The target is acylphosphatase from Thiobacillus denitrificans: MKTLHLQIEGRVQGVWFRESMRREAERLGVDGWVRNRPDGSVEAVVQGTDEAVAALVAWAKMGPPLAHVERVDLSETEGEYSGFEKRSD

The starting binder is a nanobody, numbered sequentially along its chain: EVQLVESGGGLVQPGGSLTLSCAASGFTVSRYFNAWYRQAPGKKRELVAGITRSGRTFYMDSVKGRFTISRDNAKNSVYLQMNSLRAEDTAVYYCATVRWLRGSSGSIEDVWTLWGQGTLVTVSS

Modelled complex:
Amino acid sequence: MKTLHLQIEGRVQGVWFRESMRREAERLGVDGWVRNRPDGSVEAVVQGTDEAVAALVAWAKMGPPLAHVERVDLSETEGEYSGFEKRSD
Amino acid sequence: EVQLVESGGGLVQPGGSLTLSCAASGFTVSRYFNAWYRQAPGKKRELVAGITRSGRTFYMDSVKGRFTISRDNAKNSVYLQMNSLRAEDTAVYYCATVRWLRGSSGSIEDVWTLWGQGTLVTVSS
Repeated sequence: MKTLHLQIEGRVQGVWFRESMRREAERLGVDGWVRNRPDGSVEAVVQGTDEAVAALVAWAKMGPPLAHVERVDLSETEGEYSGFEKRSD
Repeated sequence: EVQLVESGGGLVQPGGSLTLSCAASGFTVSRYFNAWYRQAPGKKRELVAGITRSGRTFYMDSVKGRFTISRDNAKNSVYLQMNSLRAEDTAVYYCATVRWLRGSSGSIEDVWTLWGQGTLVTVSS
């Protein structure tokens, strides 16, 4: 079980990032949430098996087609999550 | 140096089959998560199938029952058997290996993905 916080920076808002990430998380069986931040970044928490979380982070570094992801900062965190939620700001 | 080299792509008619191969060099492929991704023209790269270090497999829904990922540790290779191919399976297919990067404290700092160069699969009559 891995639980990570992601800070995703670059041209990452207005490019369908949150919905694309939710769809990838659902396919991989990853729980957590994603939201837009006021500073233009995307923030997420991702929880699942080691390999599923690694795959979702690898996806996040690429982003959806219109995104330009410059950096994904990771940190370990805690929490219990069920399903993957797009959160409002 | 480490690398992944895909082969086996080509032109095939709908309903046909192909086997893609991914040969790893410079590292032991079975020590990592391995996957096949694909990217169709104008579309995002998407996970097709994955195989864990312990040998568990996953598939995207549209390929379940048609595609099979496998690994041959003696040949240090990963395979994707593709059956009942459809026009929507047309894409460049990439082999990938994903691992965690950890800092001096042992905490996770990043993920690193090694990609192959890709092999084109075209499904057309």

All structures and outcomes here are computed rather than measured, so real binding may differ.

What does Asp110Thr do to the binder's CDR3 loop, where Asp110 forms a salt bridge with Lys61 on a target helix? Predicted binding is weaker, and the starting sequence remains the baseline. The variant cannot be placed reliably on the target, so its contacts are unknown. Threonine can form hydrogen bonds but has no charge to offer the lysine, which probably explains the loss.

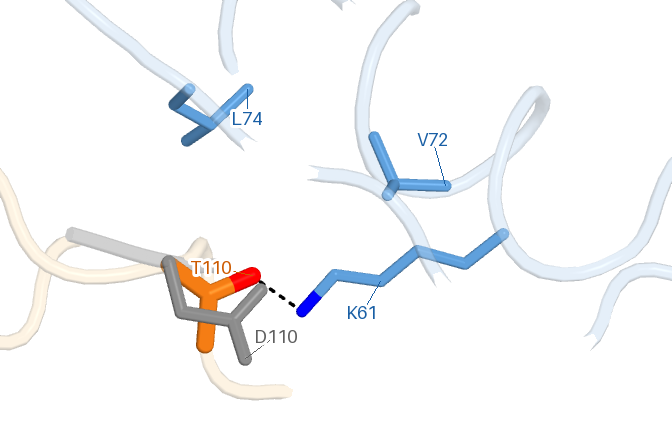
Asp110Thr, with the old side chain in gray, the new one in orange, and target residues Lys61, Val72 and Leu74 in blue. The close-ups each come from a single predicted structure, whose polar contacts are dashed; the text goes by what most predictions agree on, which may be fewer bonds.

How does Val98Arg fare, given that the binder's Val98, also in CDR3, rests against the target's Ala54? It weakens predicted binding and is dropped. No dependable bound arrangement emerges, but a long, charged side chain is plausibly a poor match for a small, nonpolar patch of helix.

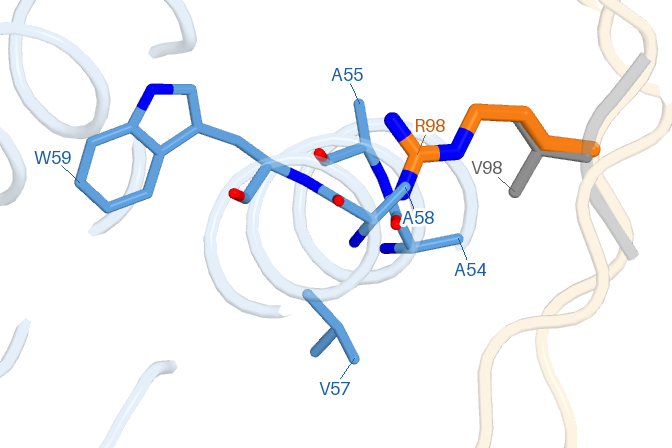
Val98Arg, laid onto the earlier design's pose, with target residues Ala54, Ala55, Val57, Ala58 and Trp59.

What if Glu109Asp and Asp110Arg come together, changing one binder residue that grazes the target's Leu74 and another that pairs with its Lys61? The design is predicted to bind more weakly than the baseline, and its position on the target is uncertain. Arginine would put a positive charge beside the lysine, making repulsion a reasonable guess, though the shorter acid at 109 may contribute.

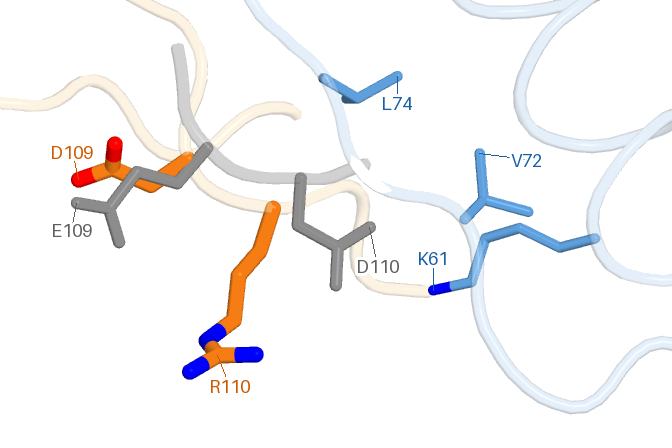
Asp110Arg and Glu109Asp, with target residues Lys61, Val72 and Leu74.

With Asp110Met, can a flexible, nonpolar side chain stand in for the salt bridge to the target's Lys61? Predicted binding comes out weaker, so aspartate stays. Methionine could in principle lie along the lysine's carbon chain, but there is no trustworthy placement to show this. The missing negative charge is again the likely cause.

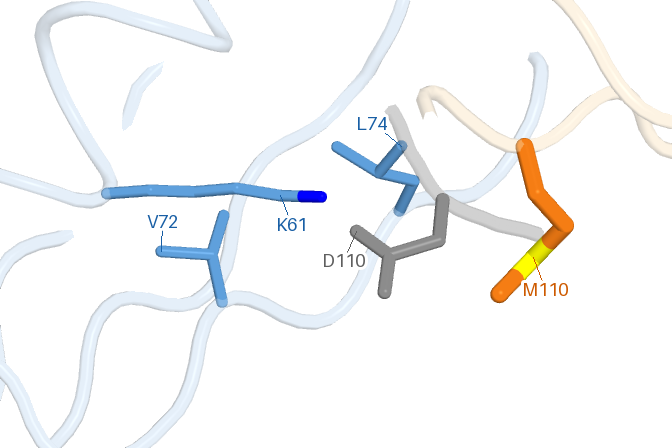
Asp110Met, with target residues Lys61, Val72 and Leu74.

In CDR3, the binder's Ile108 lies against the target's Lys2 and makes a backbone hydrogen bond to its Glu76. What happens when Ile108Leu joins Asp110Ser, which replaces the partner of the target's Lys61? The pair gives weaker predicted binding and is set aside. The new contacts cannot be read with confidence. Losing the aspartate fits the earlier results, but leucine's own effect is not isolated.

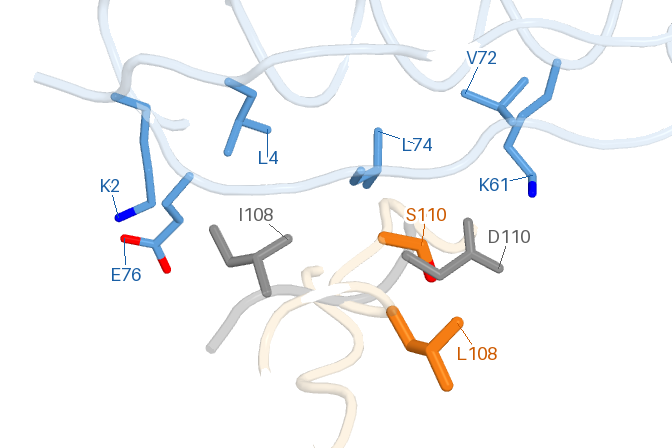
Ile108Leu and Asp110Ser, laid onto the earlier design's pose, with target residues including Lys2, Lys61 and Glu76.

Does Thr113Val matter, when this CDR3 threonine only brushes the target's Ala58? Predicted binding becomes stronger, and this design is the new baseline. Valine touches Ala58 just as lightly. Elsewhere, the binder's Arg53 gains packing and a backbone hydrogen bond with the target's Glu51, and binder Phe58 meets target Arg27. Binder Leu47 loses its backbone hydrogen bond to that arginine, while binder Trp100 loses contact with target Leu4 and a hydrogen bond to target Asp50. Exchanging a hydroxyl for a methyl may suit the nonpolar alanine nearby without adding bulk.

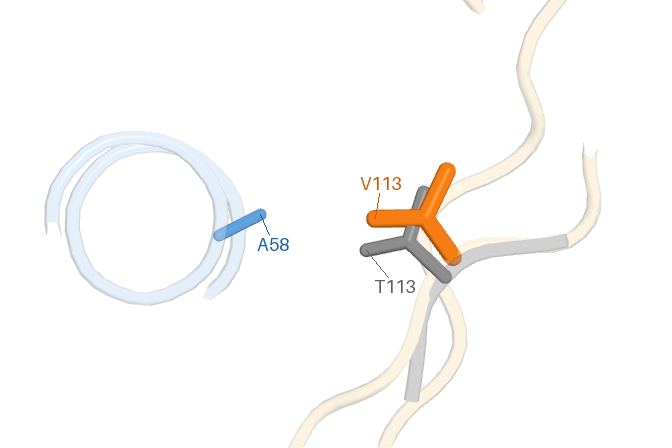
Thr113Val, with target residue Ala58.

What comes of combining Phe58Tyr, in CDR2 against the target's Arg27 and Leu28, with Val98Ile, at a position now touching the target's Ala54 and Ala58? Together they strengthen predicted binding, and both enter the baseline. Tyr58 only skims target Leu28, Thr49 and Ala52, while Ile98 sits on Ala54. Binder Arg45 leaves target Met62, and binder Gly106 loses a backbone hydrogen bond to target Lys2. These contacts do not explain the gain, and neither mutation can be credited alone.

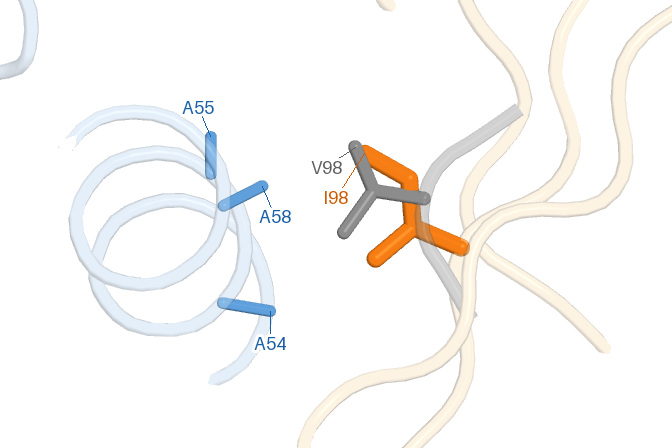
Val98Ile, with target residues Ala54, Ala55 and Ala58.

The binder's Val111, in CDR3, nestles among the target's Ala54, Val57 and Ala58 and makes a backbone hydrogen bond to its Lys61. How does the interface respond to Val111Glu? Predicted binding is far weaker, and valine is retained. The variant has no reliable placement. Although a lysine is close by, glutamate would probably have to shed water and bury its charge against nonpolar side chains, which is costly.

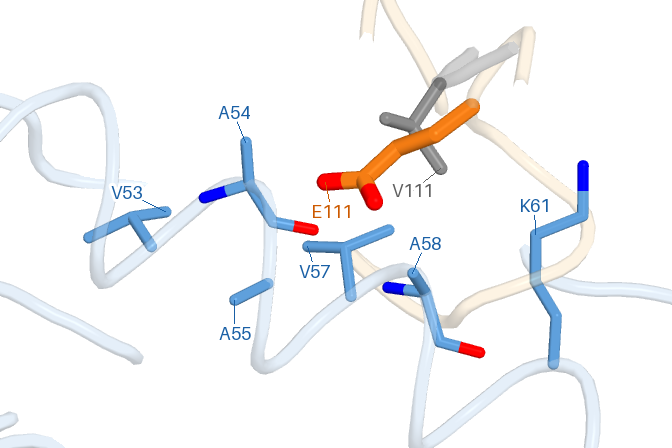
Val111Glu, laid onto the earlier design's pose, with target residues including Ala54, Val57, Ala58 and Lys61.

What does Ile108Asn change, now that the binder's isoleucine leans on the target's strand residues Lys2 and Leu4? Predicted binding is about the same, and the baseline stands. Asn108 forms a hydrogen bond to the backbone of target Leu74, and binder Glu109 gains a salt bridge with Lys2. Binder Trp100 also reaches Lys2 and bonds to the backbone of target Asp50, but binder Val111 loses its contact with target Ala58 and its bond to target Lys61. The gains and losses may simply cancel.

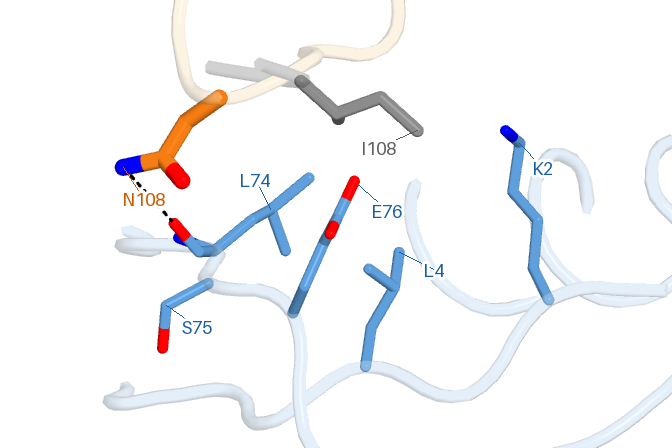
Ile108Asn, with target residues Lys2, Leu4, Leu74, Ser75 and Glu76.

In CDR3, Trp100 spreads over the target's Leu4, Asp50, Val53 and Ala54, while Glu109 hardly reaches the target's Leu74. What follows from Trp100Lys with Glu109Ile? There is little change in predicted binding, and neither mutation is kept. Lys100 retains only the contact with Ala54, and Ile109 stays at the edge of Leu74. The tryptophan may matter less than its broad footprint suggests, unless the second mutation offsets its loss.

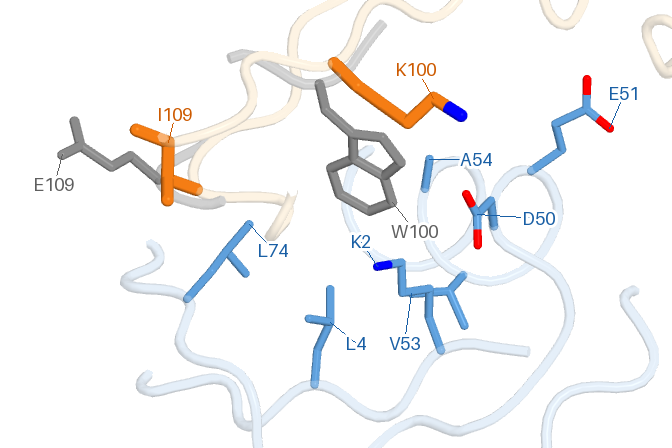
Trp100Lys and Glu109Ile, with target residues including Leu4, Asp50, Val53, Ala54 and Leu74.

How about Tyr58Met, which removes a binder ring in light contact with the target's Leu28, Thr49 and Ala52? Predicted binding holds roughly level, so tyrosine remains. Methionine settles against target Arg27 and Leu28, as phenylalanine did earlier. This position seems to accept a flexible nonpolar chain as readily as tyrosine's ring.

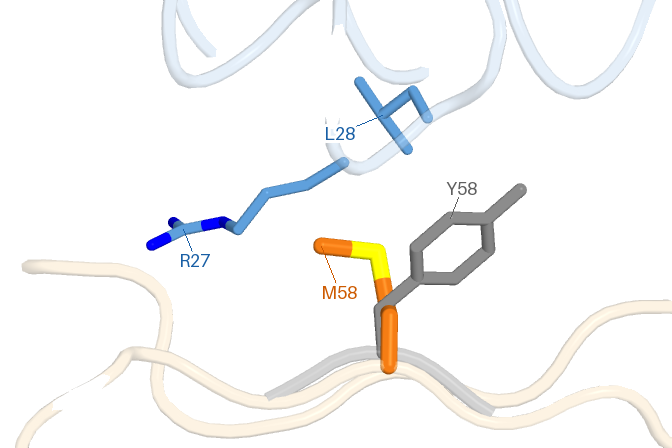
Tyr58Met, with the old binder laid onto the new pose, and target residues Arg27 and Leu28.

What happens when Val113Tyr puts an aromatic ring where the binder's valine just reaches the target's Ala58? The result is much weaker predicted binding, and the mutation is discarded. With no well-defined complex to inspect, crowding against the helix is only an inference. A light contact does not necessarily mean there is room for a larger residue.

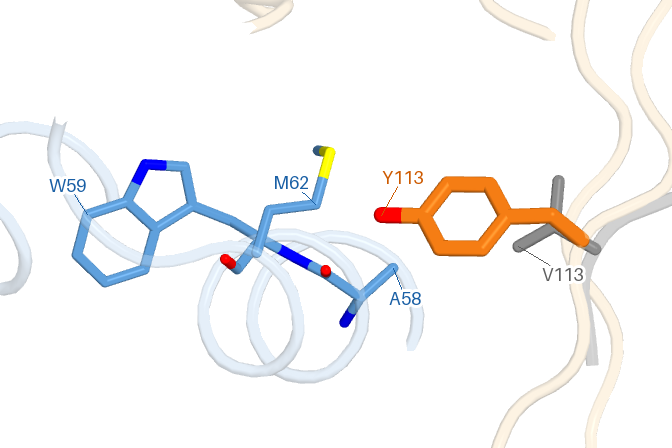
Val113Tyr, with target residues Ala58, Trp59 and Met62.

In the current baseline, the binder's Asp110 still pairs with the target's Lys61, so how does Asp110Leu fare in this setting? Predicted binding weakens sharply, and the variant's placement is unresolved. Leucine has a branched shape much like aspartate's but no charge, which suggests that the charge is what counts here.

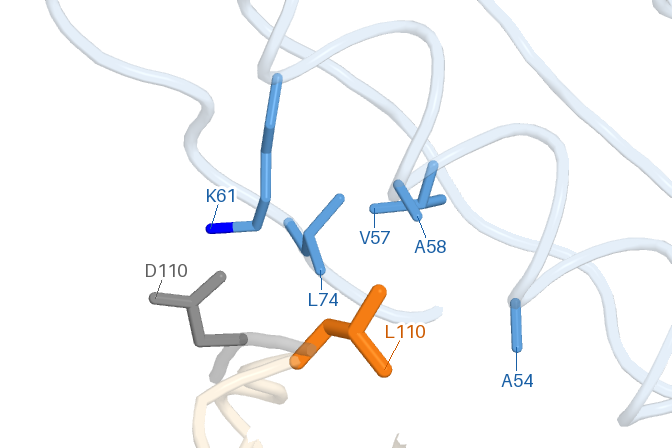
Asp110Leu, with target residues Ala54, Val57, Ala58, Lys61 and Leu74.

Phe33 in the binder's CDR1 presses on the target's Glu51 and Ala55, and Arg102 in CDR3 sits near the like charge of the target's Lys2. What do Phe33Tyr and Arg102Ser do together? They make predicted binding far weaker and are not carried forward. Tyr33 keeps Ala55 but loses Glu51, and Ser102 has no consistent partner. Among other shifts, binder Ile108 leaves target Leu4 and binder Val111 loses its bond to target Lys61. Removing a repulsion would ordinarily help, so suspicion falls on the added hydroxyl at 33, but the two effects are not separated.

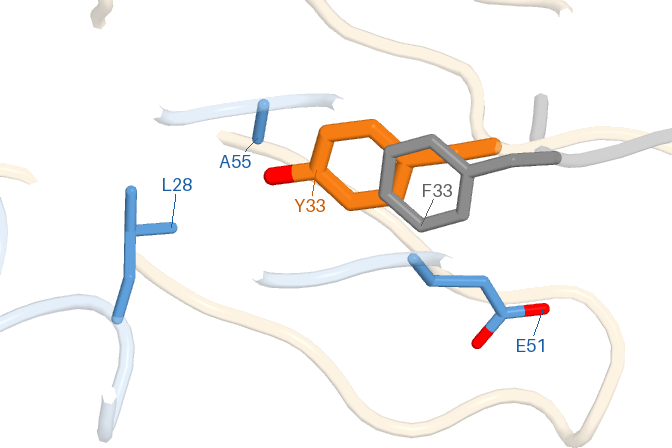
Phe33Tyr, with target residues Leu28, Glu51 and Ala55.

Where does Val113Gln lead, with a longer, polar side chain replacing the binder valine that grazes the target's Ala58? It leads to weaker predicted binding, leaving the baseline unchanged. Glutamine makes fuller contact with Ala58 and binder Trp100 gains contacts, yet binder Val111 loses its backbone hydrogen bond to target Lys61. Taken with threonine and tyrosine, this suggests that position 113 prefers something both small and nonpolar.

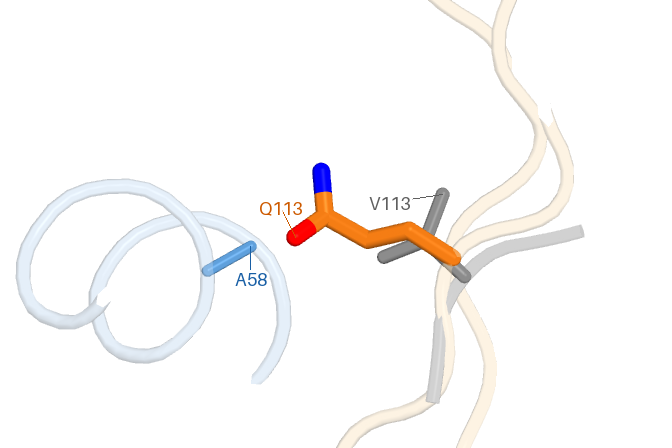
Val113Gln, with target residue Ala58.

What is the effect of pairing Thr52Asn, in CDR2 against the target's Glu51, with Val111Leu, over the target's Ala54, Val57 and Ala58? This design is predicted to bind much more weakly and is dropped. Asn52 still touches Glu51, and Leu111 covers the same patch, with packing on target Lys61 in place of valine's backbone hydrogen bond. Such similar contacts do not readily explain so large a loss. Leucine's extra bulk may displace the loop, though asparagine could also be responsible.

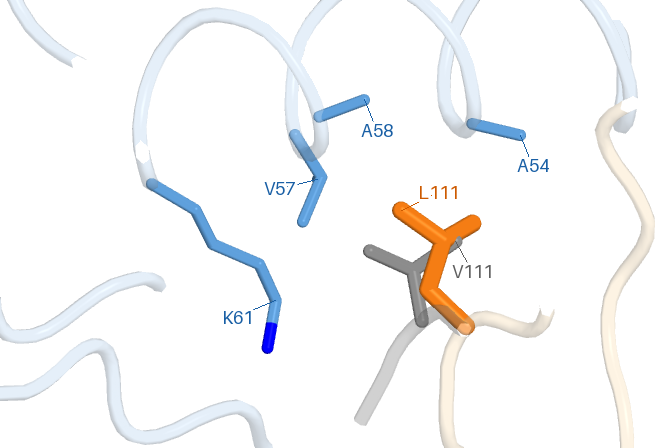
Val111Leu, with target residues Ala54, Val57, Ala58 and Lys61.

Does Glu109Met make a difference by removing a CDR3 charge at the fringe of the target's Leu74? Predicted binding is essentially unchanged, and glutamate stays. Methionine touches Leu74 no more firmly, while binder Ile108 loses target Leu4 and binder Val111 loses its bond to target Lys61. Position 109 appears tolerant. That backbone bond also seems dispensable, so its loss alone is unlikely to explain the weaker designs.

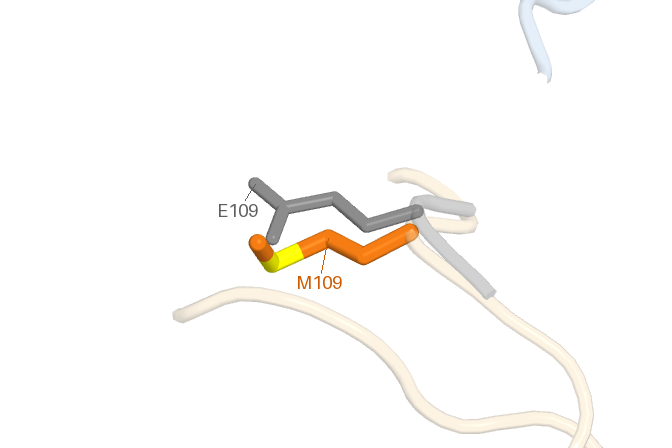
Glu109Met, with no target residue close enough to be drawn.

What happens when Arg53Ser shortens a CDR2 residue that forms a salt bridge with the target's Glu51? Predicted binding is stronger, and the mutation joins the baseline. Ser53 holds Glu51 through both side-chain and backbone hydrogen bonds, and the binder's Phe33 adds a backbone hydrogen bond to the same glutamate. A small hydroxyl side chain may let the glutamate settle closer to the loops, outweighing a salt bridge from a long, mobile arginine.

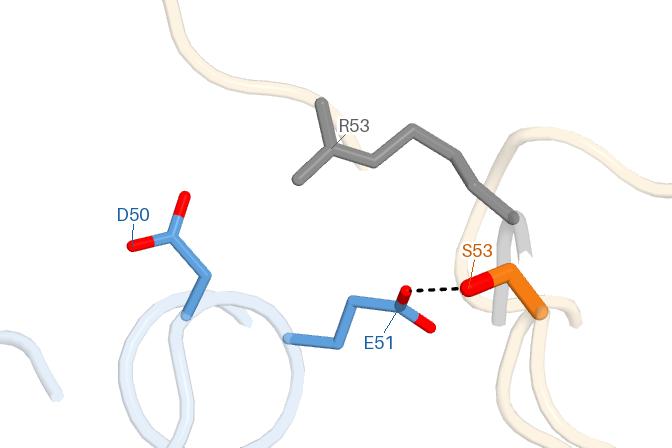
Arg53Ser, with target residues Asp50 and Glu51.

The best design overall carries Arg53Ser, Phe58Tyr, Val98Ile and Thr113Val. Its predicted binding is far stronger than that of the start, and its interface is modelled with moderate confidence.

Its sequence is: EVQLVESGGGLVQPGGSLTLSCAASGFTVSRYFNAWYRQAPGKKRELVAGITSSGRTYYMDSVKGRFTISRDNAKNSVYLQMNSLRAEDTAVYYCATIRWLRGSSGSIEDVWVLWGQGTLVTVSS

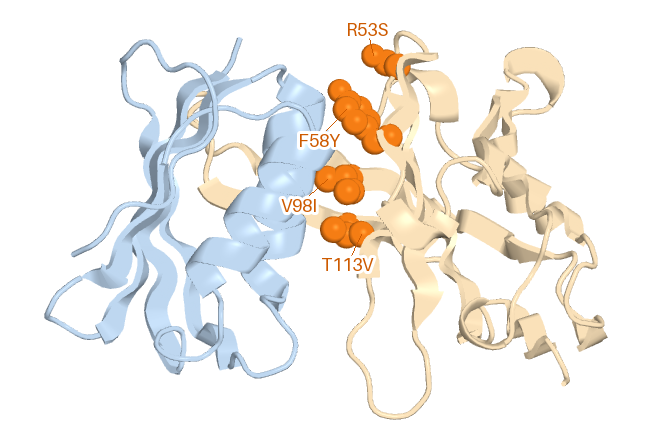
The whole final complex, with the target in pale blue, the binder in pale orange, and side chains that differ from the start as orange spheres.

Against this target, the predictions favor a binder that follows the chemistry of the helix running from Glu51 to Met62. At one end, the target's Glu51 is best served by short-range hydrogen bonds, with serine at binder position 53 and the binder's Phe33 and Thr52 alongside. In the middle, the target's Ala54, Val57 and Ala58 suit compact, branched, nonpolar residues: isoleucine at binder position 98 and valine at 111 and 113. Toward the other end, the target's Lys61 calls for the negative charge of binder Asp110, since every design lacking it has weaker predicted binding.

Around this core, the binder's framework residues Tyr37, Lys44 and Leu47 meet the target's Met62, its loop around Pro65 and its Arg27, respectively, though no mutation tests them. Binder positions 58, 108 and 109, and possibly 100, allow more variety. The predictions argue against a neutral or positive residue at 110, a charge at 98 or 111, and a bulky or polar side chain at 113. They also disfavor Phe33Tyr with Arg102Ser and Thr52Asn with Val111Leu, without showing which member of each pair is responsible.